Engineer: The target is a DUF4178 domain-containing protein from Rufibacter latericius, possibly just one domain of it: MICLFKEPGYTMNGFEVKEKSILPAQPLEVICPQCKNSIALFTFAQAKSVVCKRCSYLSEVQDGKLVPIQEVDKEKRDPLLPIGSEGRIQGVLYMVVGFLVYKEQNLKYRWREYVLFNPVHGYSFLSEYDGHWTFFRFISDFSIGAKRTLPALYYMDREFKLYNKYRSQVLSARGEFFWHITKDNSQHLEYIAPPTWSPLP

The starting binder is a nanobody, numbered sequentially along its chain: EVQLVESGGGLVQTGDSLRLSCAASGSLSDYSVSAWFRQAPGKQRELVARVDSGGSTYYADFAKVRFTISRDTAKQTVYLQMSSLRPEDTAVYYCAVADLSRIYWGQGTQVTVSS

Where do they meet?

Analyst: The binder's Val33 in CDR1, with Ala98, Asp99 and Ile103 in CDR3, gathers around the target's Pro119-Val120-His121 loop. Binder Leu100 and Ser101 reach target Arg88 and Gly91 to Leu93. Framework residues surround target Phe44, and binder Asp61 forms a salt bridge with target Lys48. All structures and outcomes here are computed predictions, not measurements.

Engineer: What does p.Ala98Leu in CDR3 do?

Analyst: Computed binding goes down sharply. Alanine's methyl rests against target Val120, and leucine may be too large for that space. The mutant has no reliable pose, so crowding is only an inference.

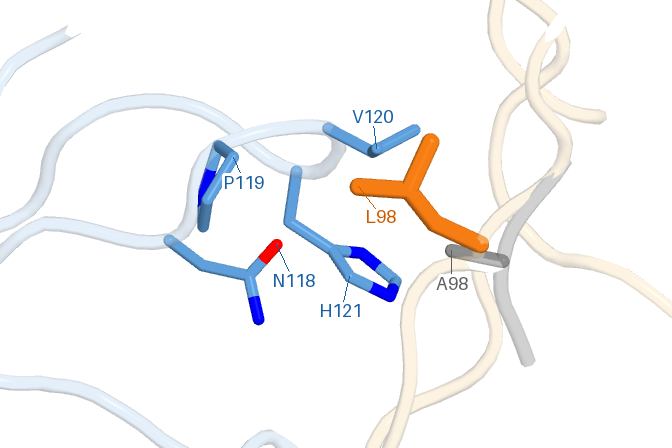
Binder edit p.Ala98Leu laid onto the parent's pose, with the old side chain gray, the new one orange and target Asn118 to His121 blue. These views use one predicted model apiece and draw its polar contacts as dashes; a bond that most other predictions lack is treated as absent in the text.

Engineer: And p.Asp52Trp in CDR2, with p.Leu100Ala and p.Ser101Tyr in CDR3?

Analyst: That mutant ranks far worse. In the parent sequence, Asp52 grazes target Ser140, and Ser101 hydrogen-bonds to target Arg88. Leu100 lies against target Gly91 and Val92, pairing backbones with target Leu93. Trimming leucine could cost packing while two new aromatics add bulk, but their effects cannot be separated.

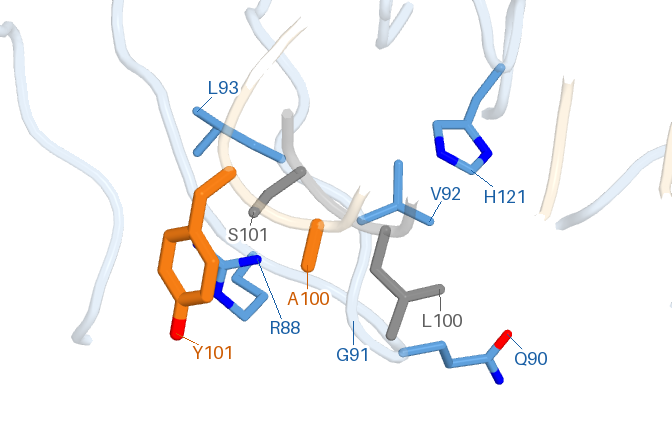
Edits p.Leu100Ala and p.Ser101Tyr near target Arg88, Gly91, Val92 and Leu93.

Engineer: What about p.Arg50Lys in CDR2, with p.Asp99Leu and p.Leu100Tyr?

Analyst: Predicted affinity decreases greatly. Binder Arg50 skims target Gln46 and Val120 to Gly122, while Asp99 bonds through its backbone to target His121. A shorter cation, a lost charge and a ring beside target Gly91 and Val92 might each disturb the fit, but no dependable structure shows which.

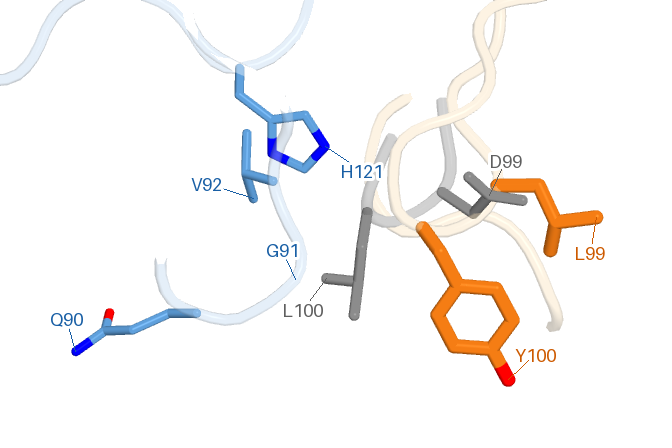
Edits p.Leu100Tyr and p.Asp99Leu near target Gly91, Val92 and His121.

Engineer: How does p.Val33Thr in CDR1 fare?

Analyst: It ranks better and becomes the parent sequence. Threonine has nearly valine's shape, with a hydroxyl replacing one methyl. It keeps the packing against target Val120 and His121 and adds a hydrogen bond to that histidine, which binder Ala98 now also contacts. Gaining a polar bond without extra bulk probably explains the improvement.

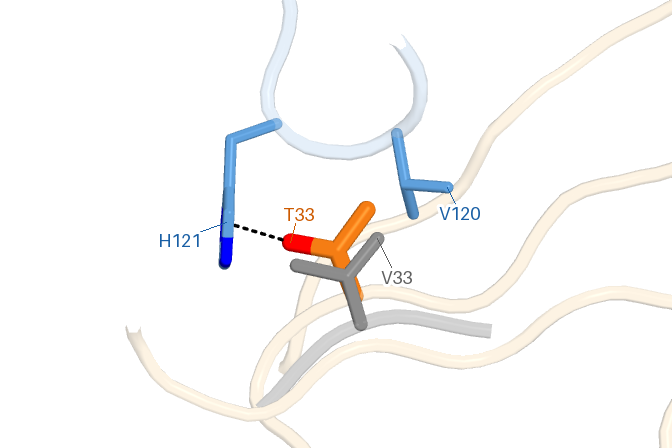
Edit p.Val33Thr beside target Val120 and His121.

Engineer: With Thr33 in place, what does p.Ala98Asn do?

Analyst: It is strongly disfavored by the calculation, with no trustworthy pose. Alanine nestles against target Val120 and His121. Asparagine's amide needs more room and hydrogen-bond partners, and may find neither.

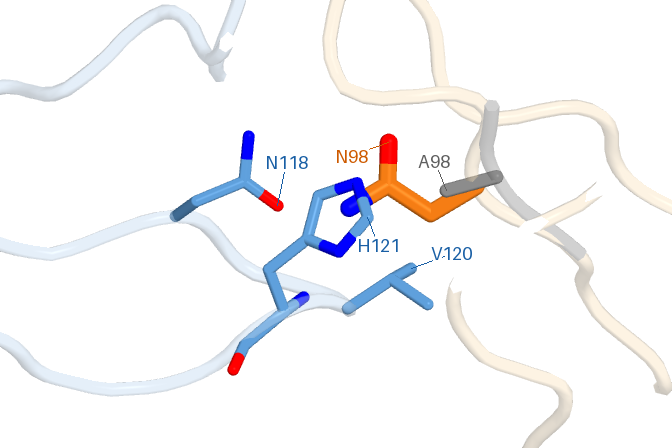
Edit p.Ala98Asn on the parent's pose, with target Asn118, Val120 and His121.

Engineer: Take p.Ser32Gly in CDR1, with p.Ser56Asn and p.Tyr58Ile in CDR2.

Analyst: Computed binding goes down. Asn56 hydrogen-bonds to target Ser140, which serine only brushes in this parent sequence. However, binder positions 32 and 58 lose their faint contacts with target His121 and Gln46, respectively. Glycine may also loosen CDR1, so a new hydrogen bond need not bring a net gain.

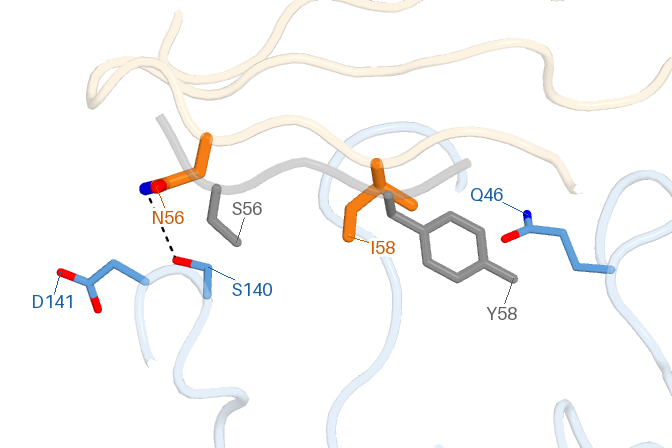
Edits p.Ser56Asn and p.Tyr58Ile with target Gln46, Ser140 and Asp141.

Engineer: Suppose p.Ser32Gly comes with p.Tyr58Phe and, in CDR3, p.Ile103His?

Analyst: The mutant ranks far worse and cannot be placed with confidence. Binder Ser32 and Tyr58 are peripheral, whereas Ile103 presses against target Pro119 and Val120. A polar ring may suit that nonpolar patch poorly, though this combination does not isolate it.

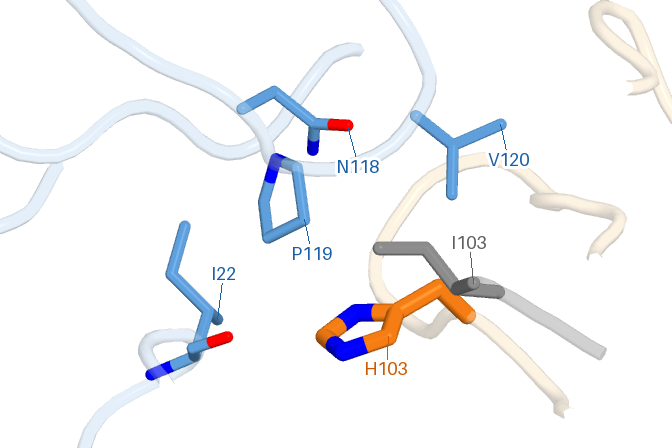
Edit p.Ile103His near target Ile22, Pro119 and Val120.

Engineer: What happens with p.Ser56Leu, p.Ser101Thr and p.Ile103Leu?

Analyst: There is a large decrease in predicted affinity, and the pose is uncertain. Leu56 puts a hydrocarbon where serine borders the target's polar Ser140 and Asp141. The other edits look mild, but altered branching could upset Ser101's bond to target Arg88 or Ile103's fit against target Pro119 and Val120.

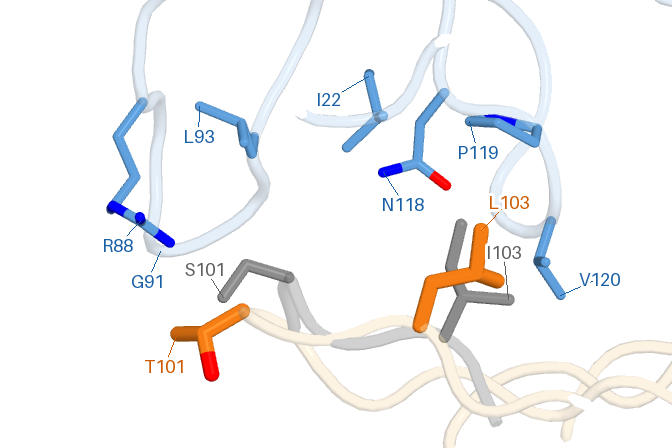
Edits p.Ile103Leu and p.Ser101Thr with target Arg88, Pro119 and Val120.

Engineer: And p.Ala98Leu, this time alongside Thr33?

Analyst: Again it ranks far worse. Alanine here touches both Val120 and His121 of the target, and Thr33 apparently does nothing to make room for leucine.

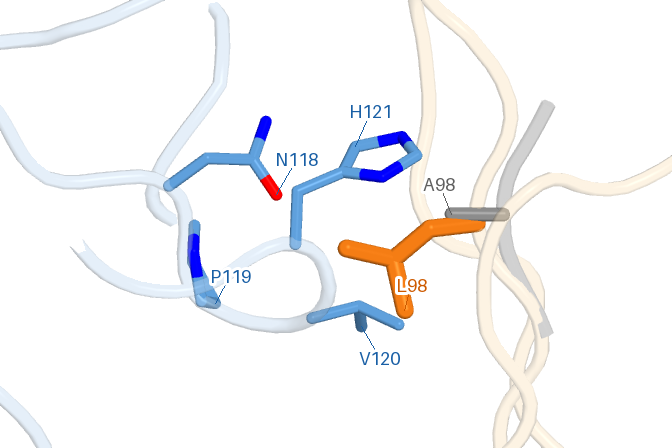
Edit p.Ala98Leu on the parent's pose, with target Asn118 to His121.

Engineer: How about p.Ala98Met?

Analyst: Computed binding goes down steeply, leaving no credible pose. Methionine is unbranched and flexible, yet fares like leucine and asparagine. All three are larger than alanine, which suggests a size limit beside target Val120 and His121.

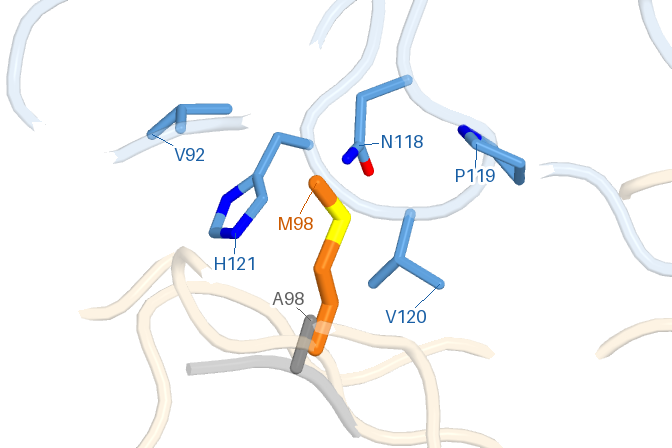
Edit p.Ala98Met on the parent's pose, with target Val92, Val120 and His121.

Engineer: What comes of p.Ser32Leu, p.Thr33Val and p.Asp52Leu?

Analyst: The calculation heavily disfavors them. Valine removes the hydroxyl that bonds to target His121, undoing the earlier gain. The leucines replace polar residues on the fringes of target His121 and Ser140 and may add to the loss, though the mutant's contacts are unresolved.

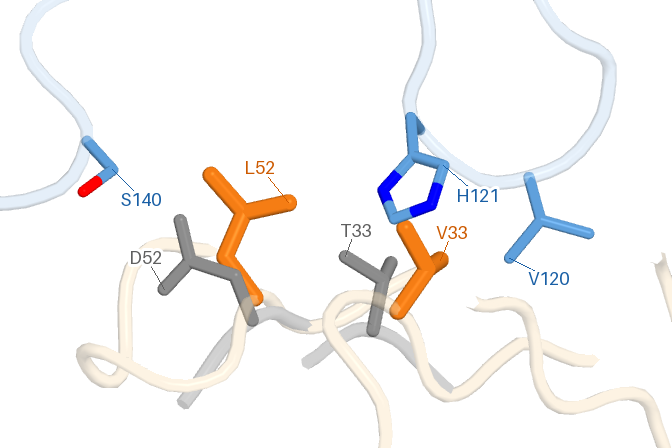
Edits p.Thr33Val and p.Asp52Leu on the parent's pose, with target Val120, His121 and Ser140.

Engineer: And p.Thr33Leu alone?

Analyst: Predicted affinity decreases sharply. Leucine cannot make threonine's hydrogen bond to target His121. Valine cannot either, yet it supports a defined pose and leucine does not, so a compact, beta-branched shape probably matters too.

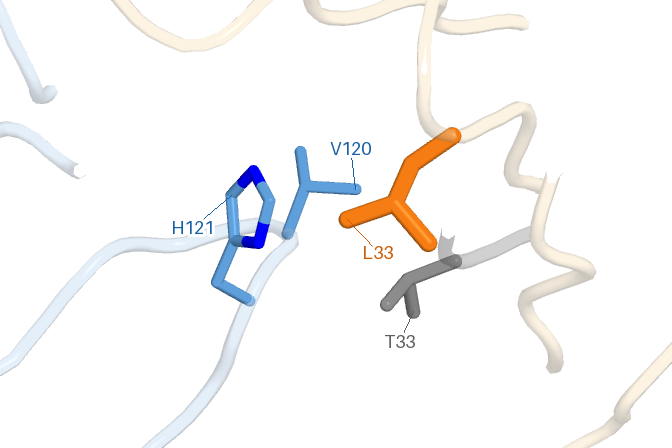
Edit p.Thr33Leu beside target Val120 and His121.

Engineer: Consider p.Asp52Glu, p.Asp99Tyr and p.Ile103Phe.

Analyst: Together they rank far worse, with no convincing placement. Glutamate lengthens a residue that hardly reaches target Ser140. The two rings replace residues meeting target Pro119 to His121 and could overcrowd that loop, but no single edit can be blamed.

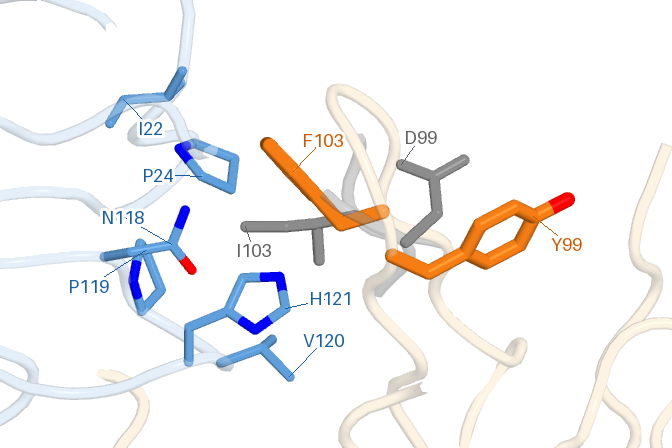
Edits p.Ile103Phe and p.Asp99Tyr on the parent's pose, with target Ile22 and Pro119 to His121.

Engineer: What about p.Tyr58Thr, p.Asp99Asn and p.Leu100Lys?

Analyst: Predicted affinity increases, and all three enter the parent sequence. Thr58 gives up tyrosine's faint contact with target Gln46. Asn99 drops a negative charge but keeps the backbone bond to target His121. Lys100 lies against target Gly91 and Val92 as leucine does, presumably using its hydrocarbon stem.

The new contacts come from the binder's unedited Arg50, which now hydrogen-bonds to the backbone of target Pro119 and Val120 and leans on that valine. This may explain the gain, although which edit enables it is unknown.

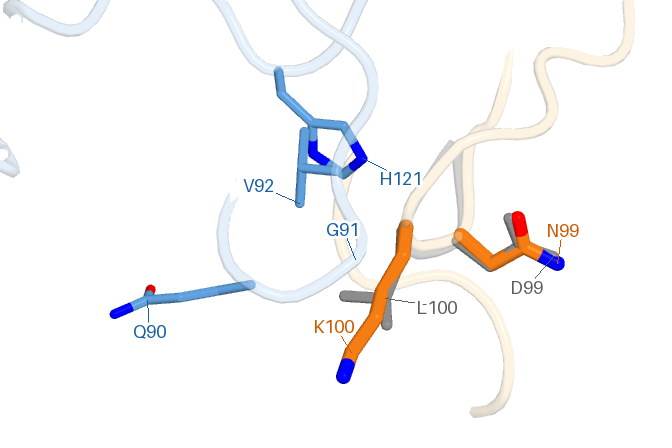
Edits p.Leu100Lys and p.Asp99Asn near target Gly91, Val92 and His121.

Engineer: From there, what does p.Ser101Leu do?

Analyst: It is strongly disfavored by the calculation. Serine now only skirts target Arg88, Gly91 and Leu93, so its contacts do not explain so large a loss. Leucine might not fit, but there is no firm pose to confirm that.

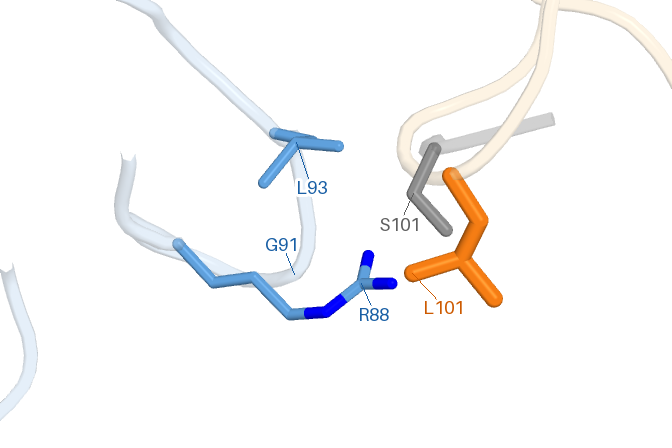
Edit p.Ser101Leu on the parent's pose, with target Arg88, Gly91 and Leu93.

Engineer: And p.Ile103His by itself?

Analyst: Computed binding goes far down, and the placement becomes unreliable. Histidine is now isolated from its earlier companions, supporting the idea that target Pro119 and Val120 prefer isoleucine's nonpolar shape.

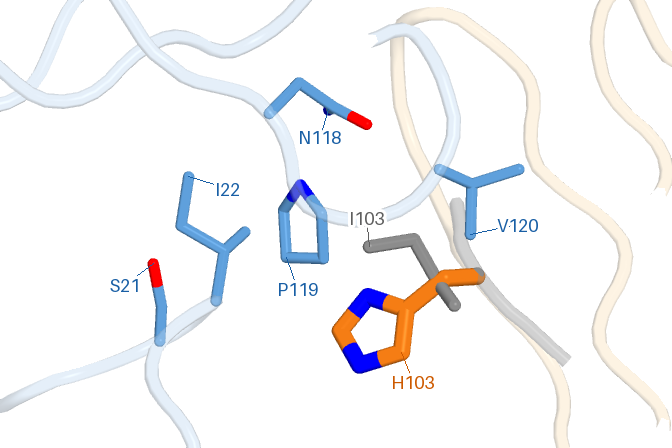
Edit p.Ile103His on the parent's pose, with target Ile22, Pro119 and Val120.

Engineer: How does p.Ser56Gln compare?

Analyst: It ranks about the same, so serine stays. Either side chain rests against target Ser140, suggesting room for a longer polar residue but no reward for it.

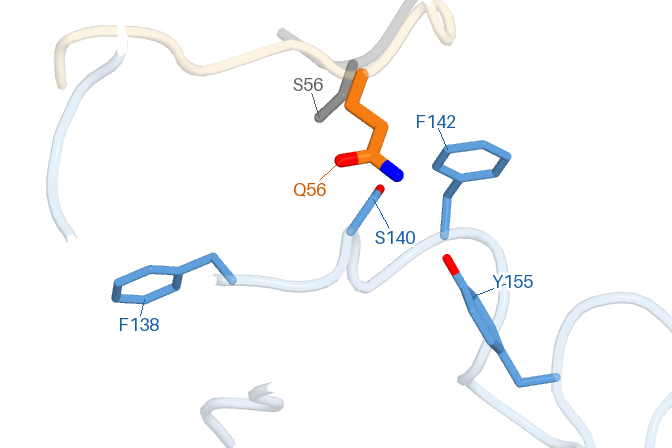
Edit p.Ser56Gln near target Phe138, Ser140, Phe142 and Tyr155.

Engineer: What does p.Ser101Asp give?

Analyst: Predicted affinity decreases. Aspartate turns a glancing contact with target Arg88 into a salt bridge, but binder Lys100 loses its packing against target Val92. The charge pair may shift CDR3, or fail to repay the cost of shedding water.

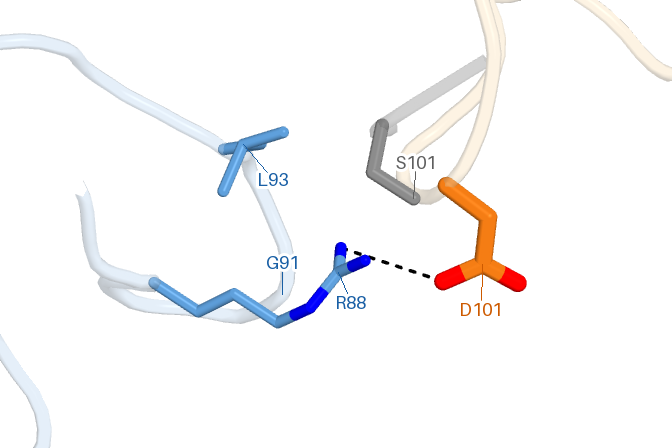
Edit p.Ser101Asp beside target Arg88, Gly91 and Leu93.

Engineer: Which design is best overall?

Analyst: The one carrying p.Val33Thr, p.Tyr58Thr, p.Asp99Asn and p.Leu100Lys. It ranks far better than the start, and its predicted interface is moderately confident. Its sequence is: EVQLVESGGGLVQTGDSLRLSCAASGSLSDYSTSAWFRQAPGKQRELVARVDSGGSTTYADFAKVRFTISRDTAKQTVYLQMSSLRPEDTAVYYCAVANKSRIYWGQGTQVTVSS

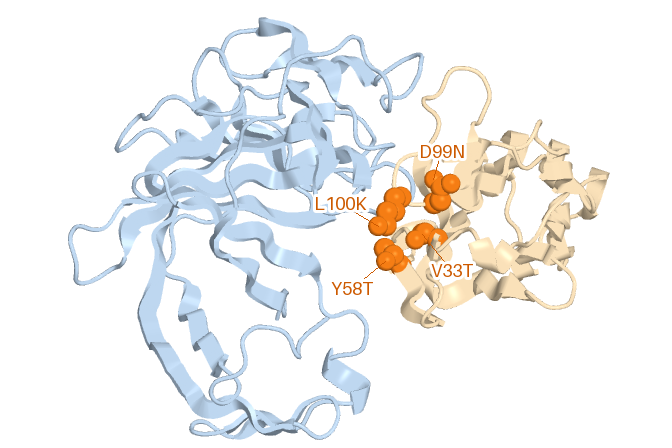
The final complex, with the target pale blue, the binder pale orange and side chains that differ from the start as orange spheres.

Engineer: So what does this target want from a binder?

Analyst: The predictions favor a close fit around its Pro119-Val120-His121 loop. On the binder, that means a compact hydroxyl-bearing threonine at 33, tiny alanine at 98 and isoleucine at 103, with hydrogen bonds from Arg50 and the backbone of Asn99. At binder position 100, the aliphatic chain of leucine or lysine covers target Gly91 and Val92. Serine is preferred at 101, while 56 accepts serine or glutamine.

The modelled framework also contributes, although no mutant tests it: Phe37, Arg45 and Trp105 enclose target Phe44, and Asp61 pairs with target Lys48.

The predictions disfavor larger residues at binder position 98, leucine at 33, histidine at 103, and leucine or aspartate at 101. They favor new polar bonds that leave the neighboring packing intact.